Interviewer: The target is an N-acetyltransferase, possibly just one domain of it, and the binder is a nanobody. Here are the two chains, each numbered straight through from its first residue.

Target: MRQIIYNDSERMKCWAAEHYHDAAVDDDSHTLGLEVDNKLICVVLYNGFTRHACSMHIVTDGLKRWADKRFLTAAFAYPFIQLGLNRVTAFVPASNTAALMLDMRLGFQPEGRMIEALEDDDLIVLGMLRRHCKWIDERYRHGR
Starting nanobody: EVQLVESGGGLVQAGGSLRLSCVASGITIKNDLMAWYRQPPGNERDWVATIIKDSTYYADSVKGRFTVSRDNAKNTLYLQMNSLEPEDTATYYCWDLKSNIWGQGTLVTVSS

In silico complex, binder last:
Amino acid sequence: MRQIIYNDSERMKCWAAEHYHDAAVDDDSHTLGLEVDNKLICVVLYNGFTRHACSMHIVTDGLKRWADKRFLTAAFAYPFIQLGLNRVTAFVPASNTAALMLDMRLGFQPEGRMIEALEDDDLIVLGMLRRHCKWIDERYRHGR
Amino acid sequence: EVQLVESGGGLVQAGGSLRLSCVASGITIKNDLMAWYRQPPGNERDWVATIIKDSTYYADSVKGRFTVSRDNAKNTLYLQMNSLEPEDTATYYCWDLKSNIWGQGTLVTVSS
């Protein structure tokens, strides 16, 4: 049974930190979780908030079963509809081609490369604009 | 200096085919992660296809109609576009991960 977890932020943050040592977890991160049969399989972290944007970080158990339309709709509705943001940003190590592919399939666009932003790697900056997000209803994509 | 130059765009009727090329100079693209994006008139750029080494990946809207490929001897990335629809009208750009460089784009217009 798939269940979206809109609260329980401390448990979500702990799970994310256990599953990805480079996860950008801080005290002010907002969270969305996905459980299957009462076990977490994915956590989305939102942080780096400005008036119009945030960073979005997806942490999984390594399996592909997290990425259904219902969960993805919820994950993008939160920043774009509930918070009314115009943009979400993803940061992906240049060597992590699987994560880059995932973000491209989700609708993120490469925008920059931060040289030596990690110990032995660069960080790719990708963005998604609300007006371009395919996971939310078309009526919410437009605005100022 | 590193350059990517797209070509092969043009006007084509719905149902037709085009092959786009992206010629790289100043770098060797063998095994690089490279992608095609497209920008419809008045809209943002959409992801179309990616090639990583020998693996290829496609957006749902083009899967089965478009094929991305690479010719290492010619240092060129290709996009074969079949069964074109008016919704495929856009400027097509190639992008290379290693250099973080975009091409100038080539315009594809699909008329009904």

How does the starting design sit?

Designer: Its main footing is a target helix carrying T97, L100, M101, M104 and R105. From the binder, L33 touches T97, while T50, I52 and Y57 all meet M101. W47 covers M101, M104 and R105. W95 spans M104 and P110, and L97 reaches L100 and I124, with its backbone hydrogen-bonding to R113. N100 rests on G112 and R113. At the other edge, Y37 lies on Q109 and P110 and hydrogen-bonds to the backbone of F108, E44 forms a salt bridge with R131, and D46 hydrogen-bonds to H132.

Interviewer: How firm is all this?

Designer: Poses and binding verdicts alike are computed by a model; none is a laboratory measurement.

Interviewer: With the starting design as the baseline, which direction does binding move with I52L?

Designer: I52 is a CDR2 residue resting against the target's M101. The predicted direction is downward. L52 touches T97 instead of M101. Both side chains are greasy and similar in size, so the likely cost is the lost M101 contact. The baseline stays as it is.

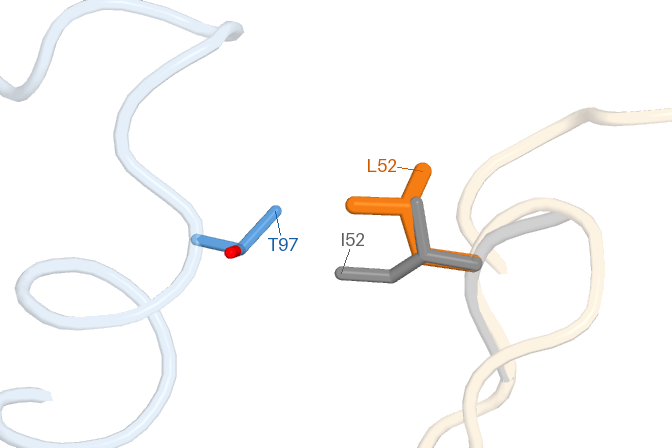
Close-up of I52L beside the target's T97, with the old binder laid onto the new pose: old side chain gray, new one orange, target blue. Each close-up shows one of several predicted models, with close polar atoms joined by dashes; some don't hold up in repeat predictions, and the text doesn't count them.

Interviewer: Good or bad for binding: Y57F?

Designer: Y57, also in CDR2, sits against M101 in the baseline. The swap removes only its hydroxyl. Bad, by the prediction. The model gives no reliable placement for F57, so the contacts can't explain the drop. Y57 stays.

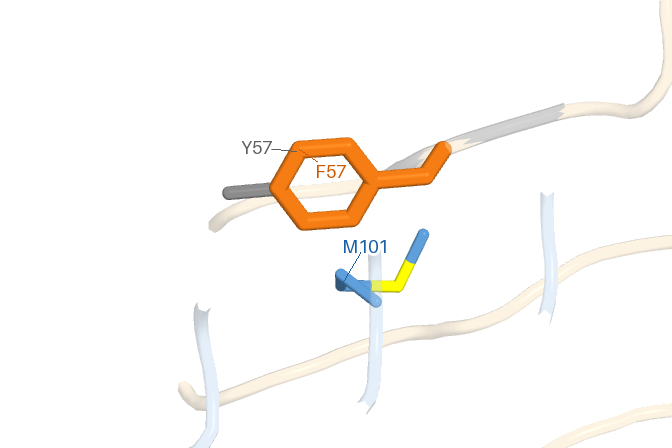
Close-up of Y57F, with the variant laid onto the earlier design's pose and the target's M101 drawn.

Interviewer: Assess whether I52D damages binding to the target.

Designer: This swap trades a greasy side chain on M101 for a charged one. It doesn't; predicted binding improves. D52 now touches T97 and hydrogen-bonds to it, and L33 gains contact with L100. A polar partner for T97 is a plausible reason. I52D joins the baseline.

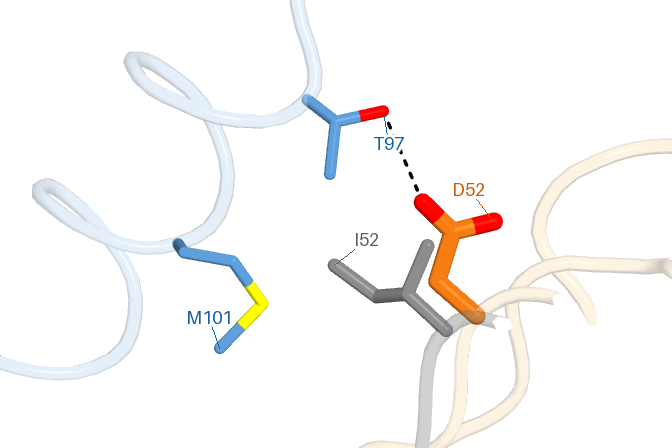
Close-up of I52D with the target's T97 and M101.

Interviewer: In a hypothetical where the baseline acquires T50K/D52W, which direction would binding move?

Designer: T50 touches M101, and D52 holds T97. Downward, most likely, and by a large margin in the prediction. Neither new side chain gets a dependable pose. Two much larger side chains may simply be hard to fit here, but the pair can't say which swap does the harm. The baseline keeps T50 and D52.

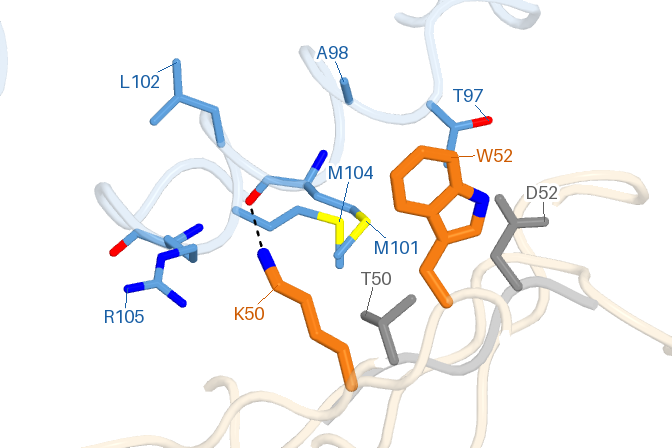
Close-up of T50K/D52W with the target's T97, A98, M101, L102, M104 and R105.

Interviewer: Which direction does binding move with L97I?

Designer: L97, in CDR3, fills in against L100 and I124, and its backbone hydrogen-bonds to R113. Nowhere; predicted binding stays about flat. I97 keeps every one of those contacts, as might be expected from a greasy side chain of the same size. The baseline keeps L97.

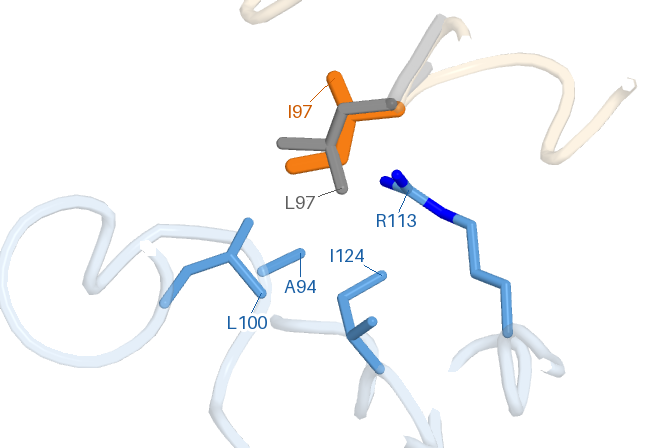
Close-up of L97I with the target's A94, L100, R113 and I124.

Interviewer: Good or bad for binding: L33N/Y57K?

Designer: In CDR1, L33 touches T97 and L100; in CDR2, Y57 touches M101. Bad, with a large predicted loss. Neither replacement has a pose worth trusting. The likely trouble is putting polar and charged groups where L100 and M101 offer greasy surface, though the two swaps can't be separated. Both original residues stay.

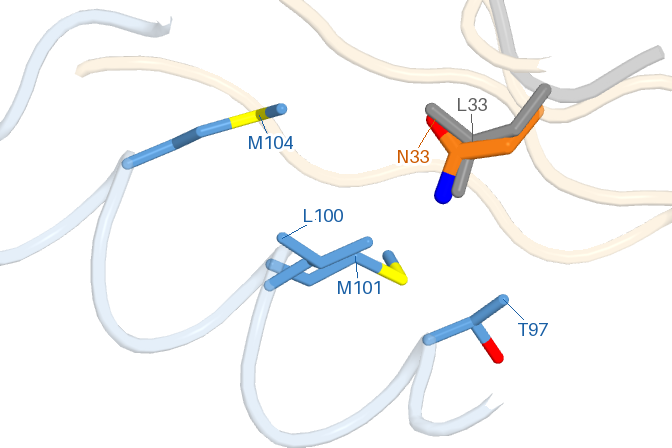
Close-up of L33N with the target's T97, L100, M101 and M104.

Interviewer: Assess whether N100G damages binding to the target.

Designer: N100 is a CDR3 residue resting on G112 and R113, and glycine has no side chain to replace that contact. It doesn't; predicted binding improves by a large margin. G100 itself only grazes R113. The gains lie elsewhere: A35 meets M104, W95 reaches L100, and W102 hydrogen-bonds to the backbone of P110. Perhaps the smaller residue lets its neighbors settle closer, but that is a guess. G100 enters the baseline alongside D52.

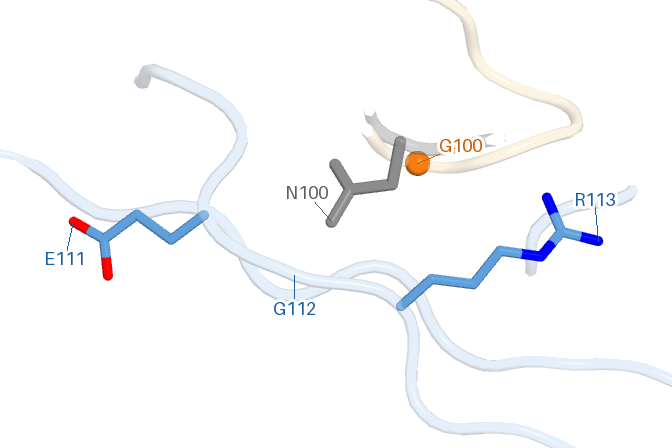
Close-up of N100G with the target's E111, G112 and R113.

Interviewer: In a hypothetical where the baseline acquires D52N/Y57F, which direction would binding move?

Designer: D52 hydrogen-bonds to T97, and Y57 touches M101. Probably nowhere; the prediction is about flat. N52 keeps the hydrogen bond and F57 keeps M101, which fits the result. So at position 52 an uncharged polar group seems to serve about as well, at least in this pairing. The baseline is unchanged.

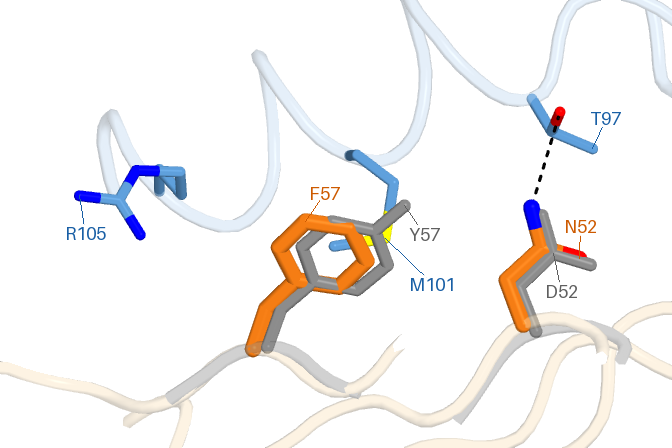
Close-up of D52N/Y57F with the target's T97, M101 and R105.

Interviewer: Which direction does binding move with L33V/Y57F?

Designer: L33 reaches T97 and L100, and Y57 is on M101. Downward, by the prediction. V33 still touches T97 but no longer L100, while F57 holds M101. Valine's shorter side chain is a reasonable suspect, though F57 came along with it. L33 and Y57 remain.

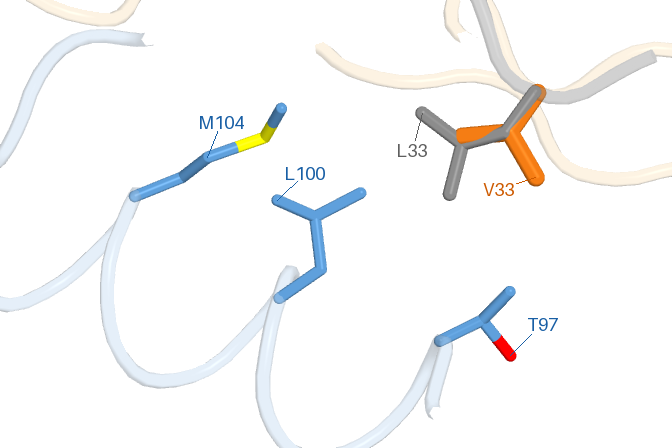
Close-up of L33V with the target's T97, L100 and M104.

Interviewer: Good or bad for binding: L97W?

Designer: L97 is the leucine set against L100 and I124, with its backbone bonded to R113. Bad, and the predicted loss is large. Oddly, W97 keeps those contacts and adds more: A94, S95, T97 and a hydrogen bond to the backbone of A94. K98's backbone also bonds to R113, but W102 loses its hydrogen bond to P110's backbone. More contacts don't mean better binding here; the added bulk may disturb the surrounding fit. The baseline keeps L97.

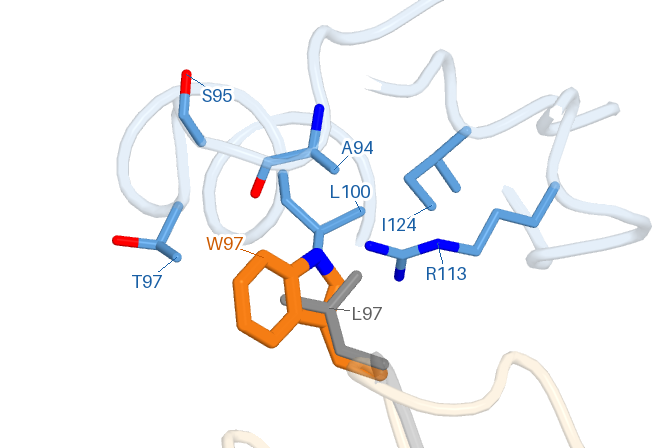
Close-up of L97W with the target's A94, S95, T97, L100, R113 and I124.

Interviewer: Assess whether W95D damages binding to the target.

Designer: W95, in CDR3, covers L100, M104 and P110. It does; predicted binding suffers badly. D95 has no convincing pose. A small, charged side chain is a poor substitute for a broad aromatic one on such a greasy patch. W95 stays.

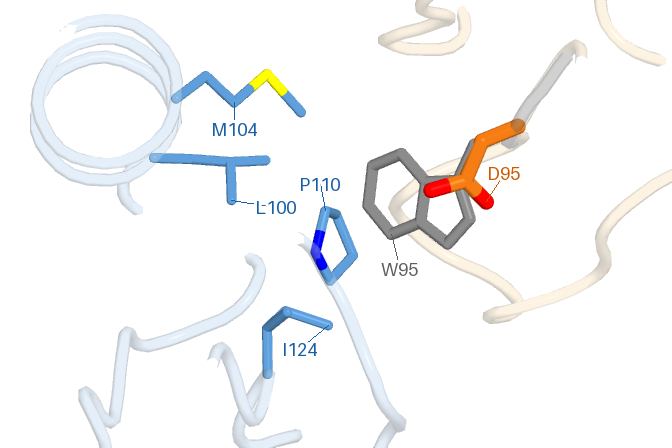
Close-up of W95D, with the variant laid onto the earlier design's pose and the target's L100, M104, P110 and I124 drawn.

Interviewer: In a hypothetical where the baseline acquires L97Y, which direction would binding move?

Designer: The same leucine is replaced, the one on L100 and I124. Downward, most likely, and the predicted drop is large. Y97 can't be placed with confidence. As with tryptophan, a bulky aromatic ring is probably too big for this spot. L97 stays.

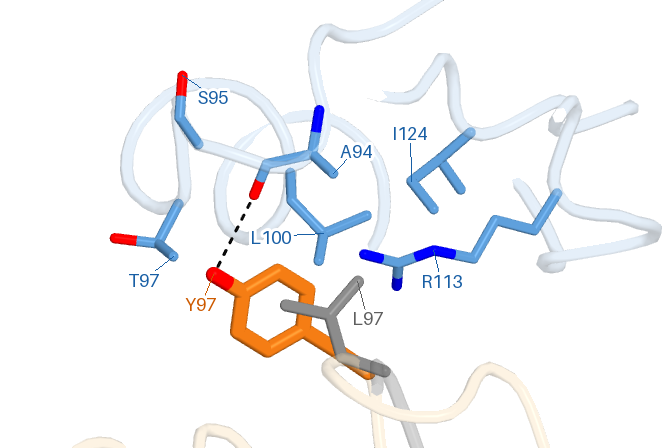
Close-up of L97Y with the target's A94, S95, T97, L100, R113 and I124.

Interviewer: Which direction does binding move with Y57E/G100A?

Designer: Y57 lies against M101, and G100 only grazes R113. Upward, by the prediction. E57 keeps M101 and forms a salt bridge with R105, while A100 now rests on R113. L33 adds M101 and M104, T50 adds M104, and W47 gives up M101. Opposite charges at E57 and R105 offer a likely reason, but the pair doesn't show how much each swap contributes. Both join the baseline.

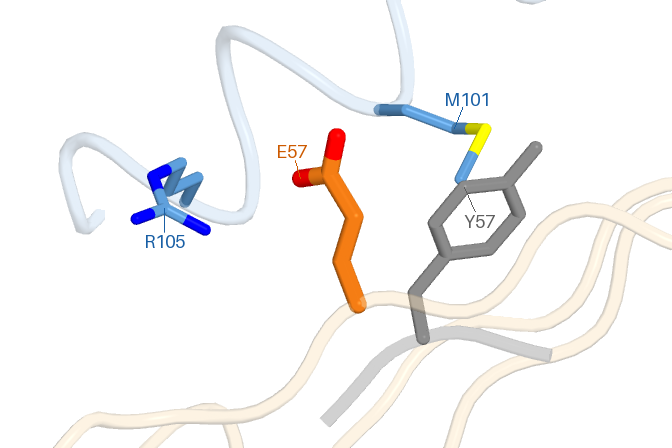
Close-up of Y57E with the target's M101 and R105.

Interviewer: Good or bad for binding: D52T/K98Y?

Designer: D52 hydrogen-bonds to T97 and touches both T97 and M101; K98, in CDR3, has only a marginal contact with R113. Neither good nor bad: the prediction is about level. T52 keeps M101 but loses T97, Y98 remains marginal, and L33 lets go of M101. The contacts alone would suggest a loss, so they don't explain the result. The baseline keeps D52 and K98.

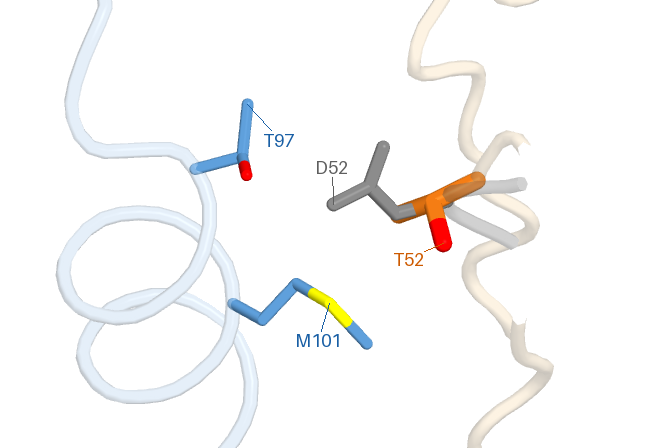
Close-up of D52T with the target's T97 and M101.

Interviewer: Assess whether Y58L damages binding to the target.

Designer: Y58, in CDR2, sits at the fringe, with a faint contact to R105. It doesn't; predicted binding is stable. L58 has no lasting contact with the target, and little was there to lose. The baseline keeps Y58.

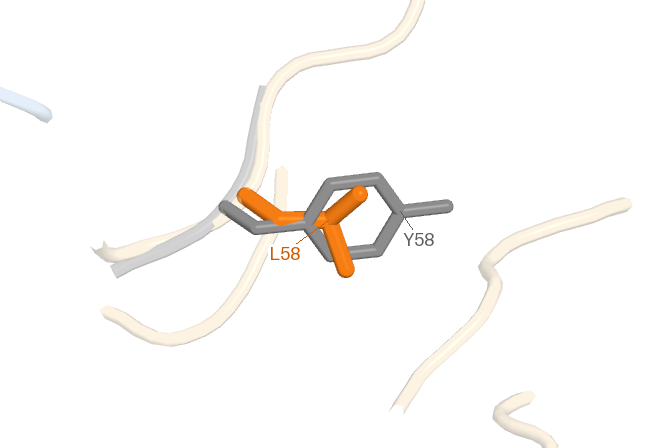
Close-up of Y58L, with no target residue near enough to be drawn.

Interviewer: So which design comes out on top?

Designer: The baseline as it now stands: the starting nanobody with I52D, Y57E and N100A, the last reached by way of glycine. It is predicted to bind far better than the start, with a confident modelled interface, though whether it really binds is unknown.

Best design: EVQLVESGGGLVQAGGSLRLSCVASGITIKNDLMAWYRQPPGNERDWVATIDKDSTEYADSVKGRFTVSRDNAKNTLYLQMNSLEPEDTATYYCWDLKSAIWGQGTLVTVSS

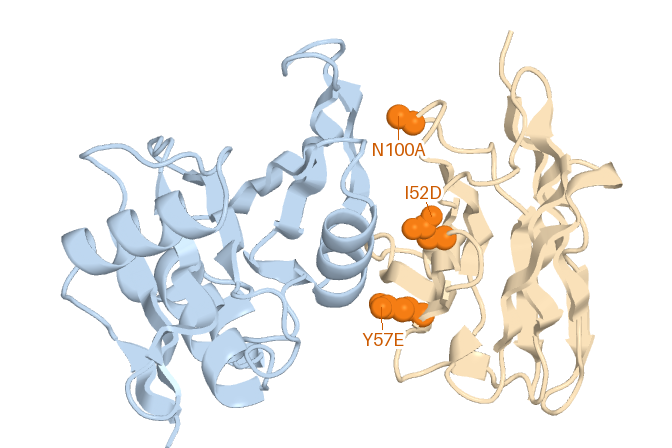
The whole final complex, target pale blue and binder pale orange, with the side chains that differ from the start as orange spheres.

Interviewer: What does this target want from a binder?

Designer: The predictions favor greasy side chains of the right size over the helix and its neighbors. W95 looks essential as a broad aromatic, at least compared with aspartate. Position 97 accepts leucine or isoleucine but not tryptophan or tyrosine. Leucine is favored at 33, although valine and asparagine were each judged alongside a change at 57.

Around that core, they favor chemistry matched to the target. At 52, aspartate beats isoleucine and leucine; asparagine and threonine look comparable in pairs, so the hydrogen bond to T97 may help without being indispensable. At 57, glutamate can pair with R105, though its benefit is tied to G100A. Lysine there would bring like charge, and it appears only in a losing pair. At 100, small is favored: glycine clearly over asparagine, with alanine's own share unsettled.

The things to avoid are bulk at 97, charge in place of W95, and trust in contact number alone. The fringe, such as position 58, seems to matter little. Y37, E44 and D46 hold the far edge in the model, but no swap tests them, so keeping them is a cautious choice, not a demonstrated need.